A methionine at the very end of the target's chain is the most distinctive residue of this site, offering both a flexible, greasy side chain and backbone oxygens for hydrogen bonding. The target is a 5'-nucleotidase from the Bacillus cereus group, possibly a single domain of it, and the binder is a nanobody. All structures and binding effects here come from computation, with no experimental test.

Target sequence: MHNWKVTGVDTHSSEHKAVVDLVNKGILEIPKTEDGKYTNIASINTKDAITKEEIVALSQKVNINPNQFNHVKTKGEFYKKLNKIIEKM

Starting nanobody: DVQLQASGGGSVQAGGSLRLSCVASQNVEDFYLMGWYRQVPGSQRERVALIMRNSIKYAGSVEGRFTISRDNAKNSIYLQMNNLKPEDSAVYYCRAIRGGQYWGQGTQVTVSS

The two are predicted to dock like this:
């Protein structure tokens, strides 16, 4: 299965756009499903908590100081801010 | 560990064209971001064009006149500059980001009236 979707927000939200942009930029990788290609759609849930590990890993990919993300709590908040910084590079 | 070599600058009259090249010491597919920036003396370096996996961005002042491209077989990115104007005169730098940030040496573009 090669389809994926963003959950946790509607398709018109800025968080949805940020996730799609980061995947298109090649910075955010689409998660793999555990059930195989034809039965499940991989998803990124913007309401999931963001971990410090992911903040550091993605920030380091693009040479951004992770401390810029000290206030984010969810994946959606993190990806939105990350994408905004990359867009200004 | 990453080296970028920019070339293709020169002097042209307004309305002319130039093509800049930037050769990377490794596969250009491996970078999260590559692009072209330019700087005139006394000013900050400004973004001209960026290329990412499936995304291209241009500065508004060059959109429609400049085209960035990638040739994975030659480990290169290019900037095709058409309809050049005197205000395009600058030193042009290529940049790549993969964990770290890397800059090429500049190549001078001079556009005469």
């Amino acid at each position: 299965m090669h389809n994926w979707k963003v959950t946790g927000v509607d398709t018109h939200s800025s968080e949805h756009k940020a996730v799609v942009d980061l995947v298109n930029k090649g910075i955010l990788e689409i998660p793999k499903t555990e059930d195989g290609k034809y039965t499940n759609i991989a998803s990124i849930n913007t309401k999931d908590a963001i971990t410090k590990e992911e903040i550091v890993a993605l920030s380091q990919k693009v040479n951004i100081n992770p401390n810029q993300f000290n206030h984010v709590k969810t994946k959606g908040e993190f990806y939105k801010k990350l994408n905004k910084i990359i867009e200004k590079m | 560990d990453v080296q970028l070599q920019a070339s293709g600058g020169g002097s042209v009259q307004a309305g002319g064209s130039l093509r800049l090249s930037c050769v990377a010491s490794q596969n250009v597919e491996d970078f999260y971001l590559m692009g072209w920036y330019r700087q005139v003396p006394g000013s900050q370096r400004e973004r001209v064009a960026l290329i990412m996996r499936n995304s291209i961005k241009y500065a508004g002042s060059v959109e429609g006149r400049f085209t960035i491209s990638r040739d994975n077989a030659k480990n290169s990115i290019y900037l095709q500059m058409n309809n050049l104007k005197p205000e395009d005169s600058a030193v042009y730098y290529c940049r790549a980001i993969r964990g770290g940030q890397y800059w090429g040496q500049g190549t001078q573009v001079t556009v005469s009236s």

Numbering runs sequentially along each chain, without an antibody scheme. At the outset, the target's Met89 touches the binder's Leu33, Tyr37, Arg47 and Ile97. The binder's CDR2 lies along target residues Asn24 to Gly26, while CDR1 and CDR3 meet at target Lys61. Each candidate is built on the current lead, the best design so far, and compared with it.

## Candidate 1: position 99

With G99Y in CDR3, predicted affinity rises. The binder's Gly99 offers only a backbone hydrogen bond to target Lys61. Tyrosine keeps that bond and packs against Gln60 and Lys61, whose long side chains plausibly give the ring a surface to rest on. This becomes the current lead.

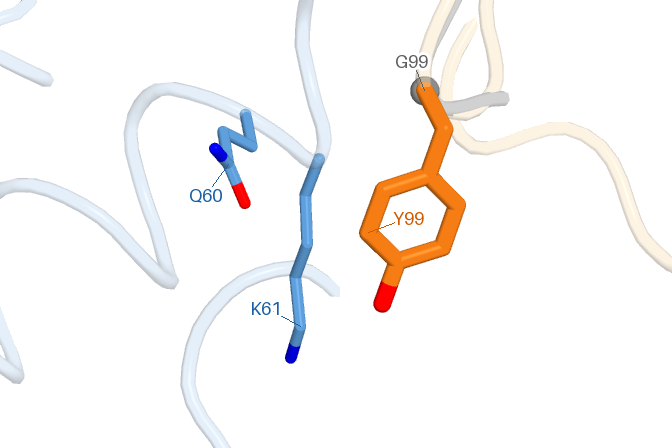
G99Y beside target Gln60 and Lys61, with the old side chain gray, the new one orange and target residues blue. These views use one predicted model apiece and draw its polar contacts as dashes; only those that persist from model to model count as bonds in the text.

## Candidate 2: position 57

The CDR2 substitution K57T improves the modelled interface. Binder Lys57 forms a salt bridge with target Glu87, whereas threonine makes no lasting contact. Elsewhere, binder Arg47 loses its hydrogen bond to the Met89 backbone, but binder Met52 gains packing on Ile27 and Ile86. That hydrophobic contact may be worth more than an ion pair competing with water. K57T joins the current lead.

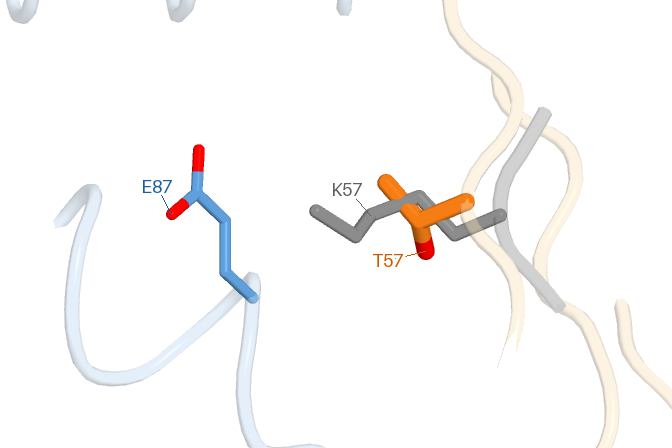
K57T and target Glu87.

## Candidate 3: positions 52 and 95

Combining M52D in CDR2 with R95L in CDR3 makes predicted binding much weaker, and no reliable pose emerges. In the current lead, Met52 rests on target Lys25, Ile27 and Ile86, while Arg95 only grazes Met89. A carboxylate beside isoleucines is probably costly, but either substitution could be responsible.

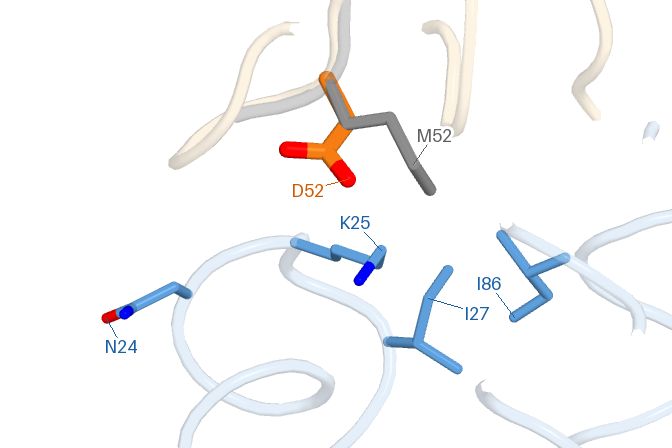
M52D, overlaid on the earlier design's pose, with target Asn24, Lys25, Ile27 and Ile86.

## Candidate 4: position 32

Predicted affinity falls sharply with Y32R in CDR1. The binder's Tyr32 packs against target Ile27 and Lys61, while the arginine variant cannot be placed with confidence. Trading a ring for a positive charge, next to a hydrocarbon side chain and a lysine, is a likely mismatch.

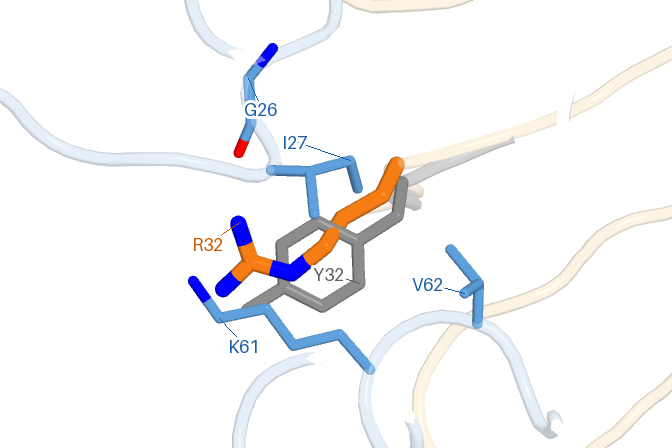
Y32R, overlaid on the earlier design's pose, with target Gly26, Ile27, Lys61 and Val62.

## Candidate 5: positions 53 and 55

R53P and S55T, both in CDR2, cause the modelled interface to deteriorate markedly. Proline still touches target Gly26 but lacks Arg53's backbone bond to Lys25. Threonine keeps serine's packing on Lys25 and adds a hydrogen bond to the Asn24 backbone.

Binder Asn54 switches its backbone bond from Asn24 to Lys25, Arg47 regains its bond to Met89, and Met52 leaves Ile27 and Ile86. The loop seems to shift at the expense of hydrophobic packing, though neither substitution is tested alone.

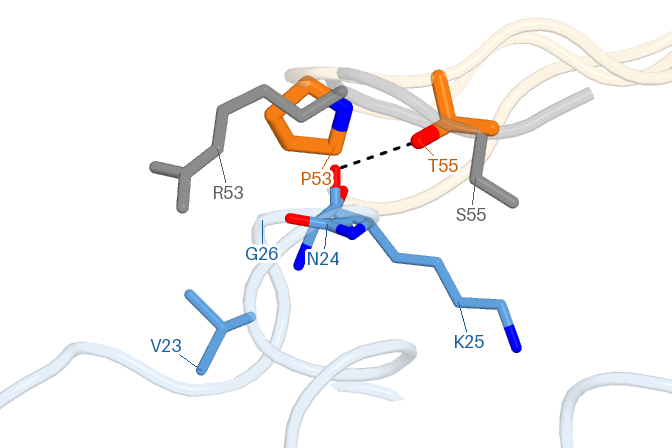
R53P and S55T along target Val23, Asn24, Lys25 and Gly26.

## Candidate 6: position 97

I97T in CDR3 brings a large fall in predicted affinity. The binder's Ile97 sits against target Val62, and with threonine the pose becomes uncertain. Both side chains branch near the backbone, but threonine is smaller and polar, suggesting that this spot needs hydrophobic bulk.

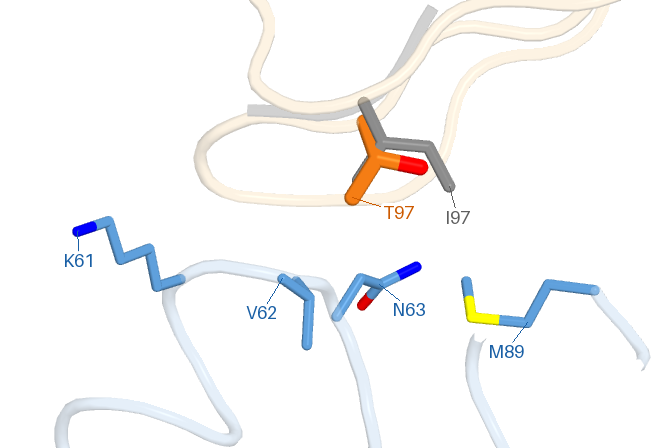
I97T near target Lys61, Val62, Asn63 and Met89.

## Candidate 7: position 32

Predicted binding is far weaker with Y32N. Like tyrosine, asparagine touches target Ile27 and Lys61, and it adds a hydrogen bond to the Lys61 backbone. Binder Met52, however, loses Ile27. The new bond apparently cannot make up for the broad face of the ring.

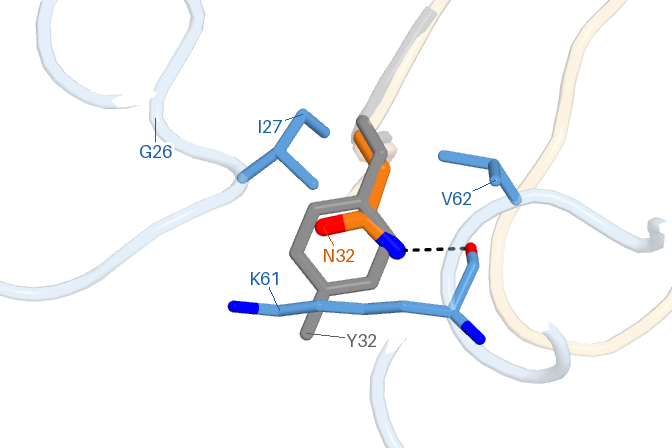
Y32N with target Gly26, Ile27, Lys61 and Val62.

## Candidate 8: positions 52 and 99

When M52L is paired with Y99R, the modelled interface deteriorates severely. No dependable pose remains to replace Met52's contacts with target Lys25, Ile27 and Ile86, or Tyr99's with Gln60 and Lys61. Leucine is hydrophobic but less adaptable than methionine, and arginine may be repelled by Lys61. Their effects cannot be separated.

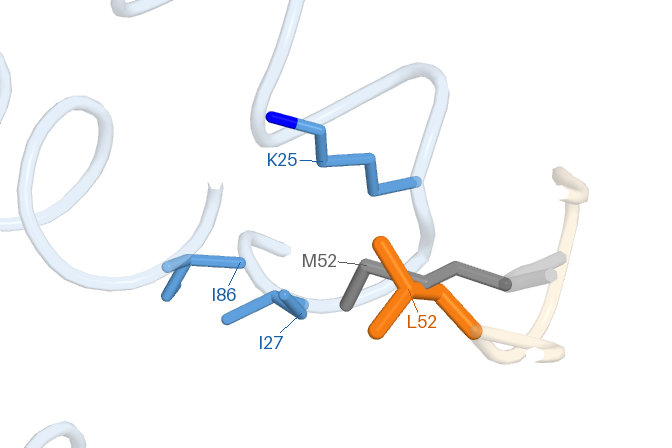
M52L with target Lys25, Ile27 and Ile86.

## Candidate 9: position 33

Under L33R in CDR1, predicted affinity drops steeply. The binder's Leu33 packs on target Met89, whereas arginine leaves the complex without a trustworthy arrangement. A charged group is probably hard to accommodate against this nonpolar side chain.

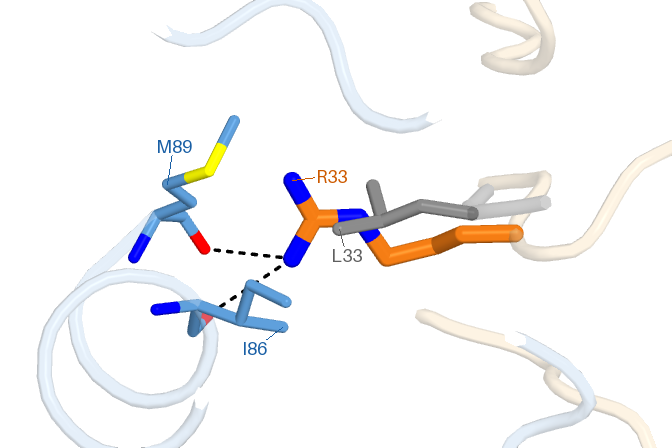
L33R near target Ile86 and Met89.

## Candidate 10: position 32

Y32T leaves predicted binding much weaker. Threonine retains contact with target Ile27 and Lys61 and, like asparagine, hydrogen bonds to the Lys61 backbone. Meanwhile binder Met52 loses Ile27, and Tyr99 loses its backbone bond to Lys61. Tyr32 may therefore support its neighbours in a way that small polar residues cannot.

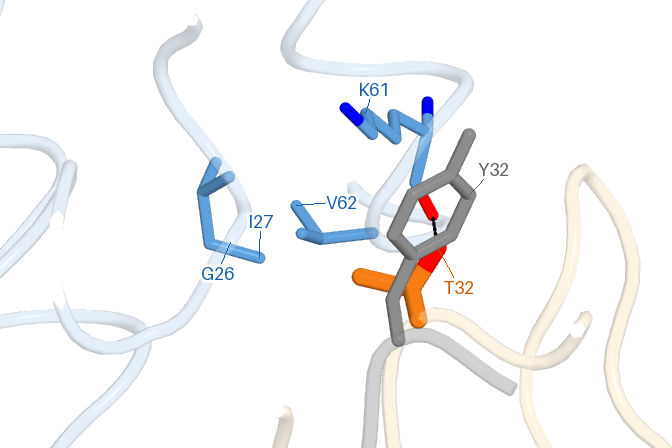
Y32T with target Gly26, Ile27, Lys61 and Val62.

## Candidate 11: position 95

The modelled interface deteriorates greatly with R95I. Binder Arg95 hardly reaches target Met89, and isoleucine makes no persistent contact. Elsewhere, binder Arg47 gains a hydrogen bond to the Met89 backbone and Gln101 one to Asn63, but Tyr37 stops packing on Met89 and Met52 leaves Ile27 and Ile86. Arg95 probably acts indirectly, helping to position the binding surface.

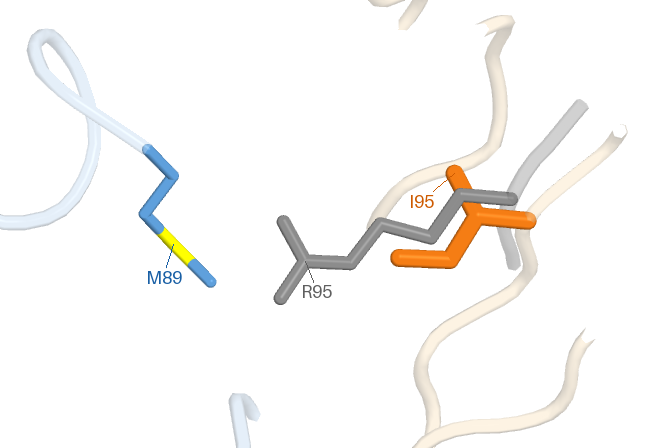
R95I and target Met89.

## Candidate 12: position 98

R98K in CDR3 leaves predicted affinity essentially unchanged. Either side chain merely brushes target Lys61 and both are positive, so little changes at this edge of the interface. The current lead keeps arginine.

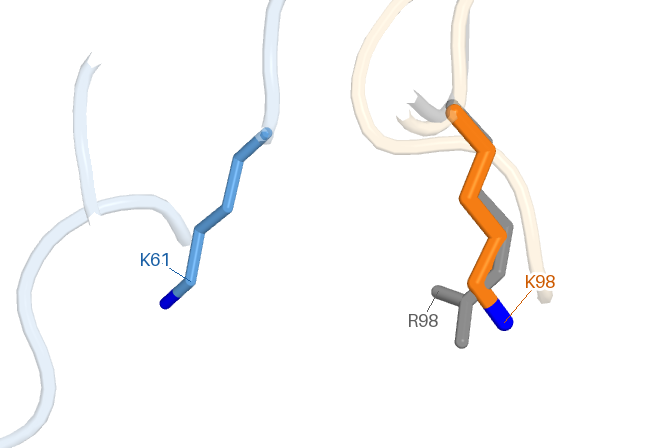
R98K and target Lys61.

## Candidate 13: position 99

With Y99I, predicted binding becomes far weaker. Tyrosine's packing on target Gln60 and Lys61, and its backbone bond to Lys61, give way to an unresolved pose. Hydrophobicity alone seems insufficient: branched isoleucine may suit neither the surface nor the loop's shape.

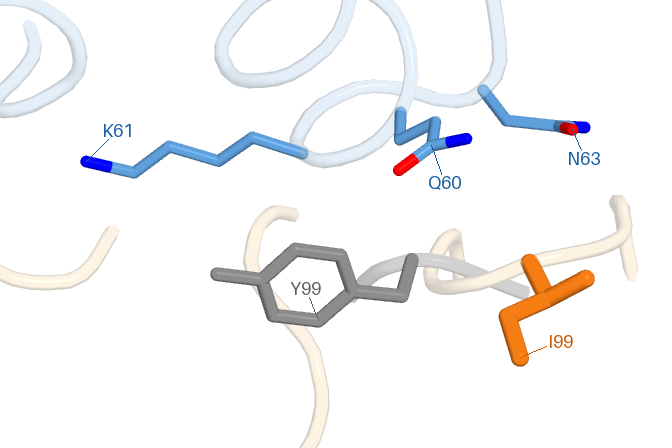
Y99I near target Gln60, Lys61 and Asn63.

## Candidate 14: positions 32 and 99

Together, Y32H and Y99R send predicted affinity sharply down. They remove both tyrosines that pack on target Lys61, along with their respective contacts to Ile27 and Gln60, and no convincing pose is found. Histidine offers a smaller, more polar ring, but Y99R obscures its individual effect.

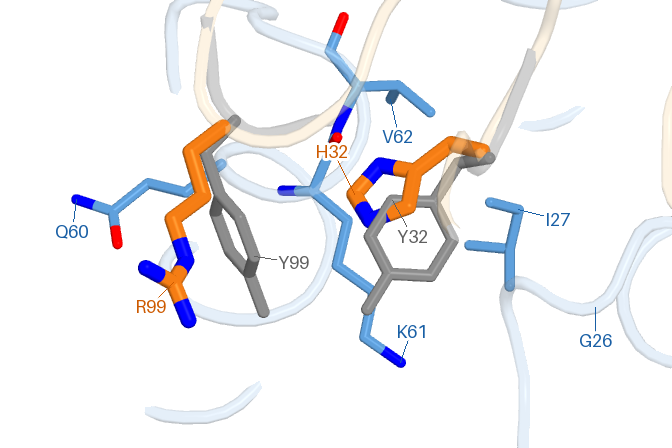
Y32H and Y99R, overlaid on the earlier design's pose, with target Gly26, Ile27, Gln60, Lys61 and Val62.

## Candidate 15: position 99

The reversion Y99G makes the modelled interface deteriorate substantially. Glycine preserves the backbone bond to target Lys61 but gives up the packing on Gln60 and Lys61, and binder Met52 loses Ile27. This supports the inference that the ring itself contributes.

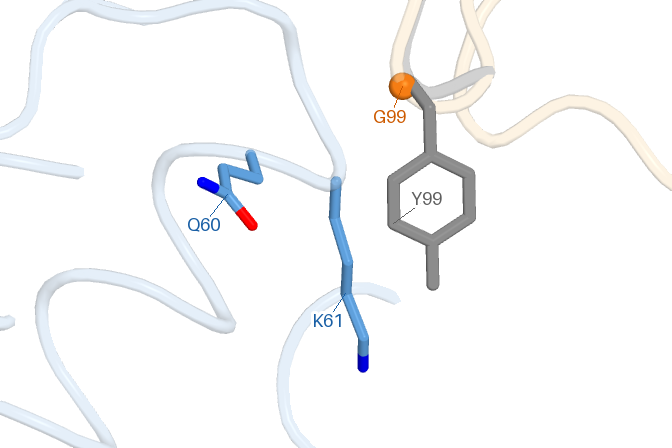
Y99G beside target Gln60 and Lys61.

## Candidate 16: positions 33 and 100

With L33Y in CDR1 and G100S in CDR3, predicted binding is stronger. Where leucine packs only on target Met89, tyrosine also reaches Ile86 and hydrogen bonds to the Met89 backbone. Serine, like glycine, scarcely touches Asn63. Binder Arg47 gains bonds to the Ile86 and Met89 backbones, while Arg53 loses its backbone bond to Lys25.

The contacts point toward Tyr33, though the pairing prevents assigning credit. Both substitutions enter the current lead.

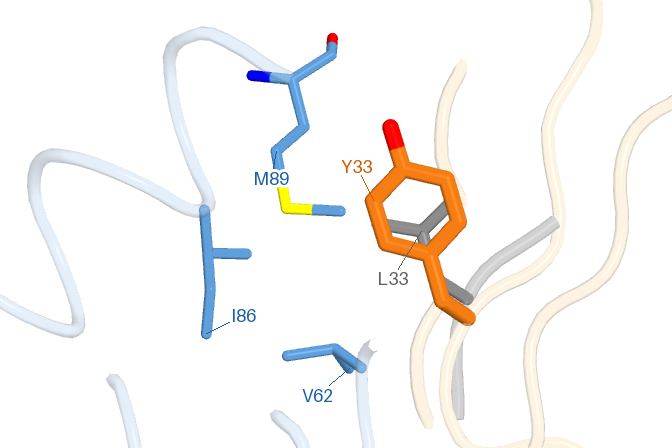
L33Y with target Val62, Ile86 and Met89.

## Candidate 17: position 53

Predicted affinity holds about level with R53K in CDR2. In the current lead, Arg53 packs on target Gly26 and forms a salt bridge with Glu29. Lysine keeps the packing, lacks the bridge and makes a backbone bond to Lys25, perhaps an even exchange. Arginine stays.

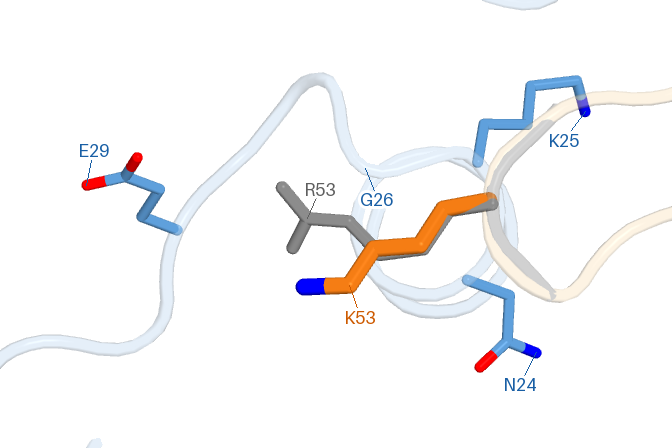
R53K with target Asn24, Lys25, Gly26 and Glu29.

## What the target wants

The best design is candidate 16, carrying L33Y, K57T, G99Y and G100S. Its pose is modelled with confidence, and its predicted binding is much stronger than that of the starting nanobody.

Final nanobody: DVQLQASGGGSVQAGGSLRLSCVASQNVEDFYYMGWYRQVPGSQRERVALIMRNSITYAGSVEGRFTISRDNAKNSIYLQMNNLKPEDSAVYYCRAIRYSQYWGQGTQVTVSS

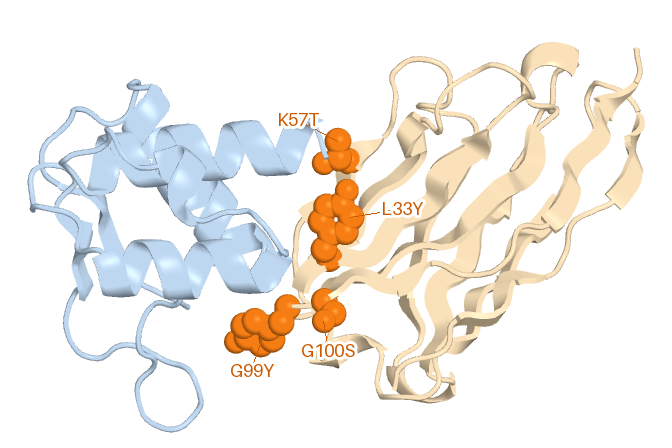
The final complex, with the target pale blue, the binder pale orange and side chains that differ from the start as orange spheres.

The predictions favor tyrosines at binder positions 32 and 99, both against target Lys61, and a hydrophobic residue such as isoleucine at 97 against Val62. They favor keeping binder Met52 on Ile27 and Ile86, although its replacements appear only in pairs. Around the target's terminal Met89, the preferred arrangement combines packing and backbone hydrogen bonds from binder Tyr33 and Tyr37 with further bonds from Arg47.

Arginine and lysine serve about equally at binder positions 53 and 98, and threonine is preferred to lysine at 57 despite the lost salt bridge. The predictions argue against arginine at 32 or 33, small polar residues at 32 or 97, glycine or isoleucine at 99, and isoleucine in place of Arg95. Above all, they disfavor gaining a hydrogen bond at the cost of the packing around target Ile27 and Ile86.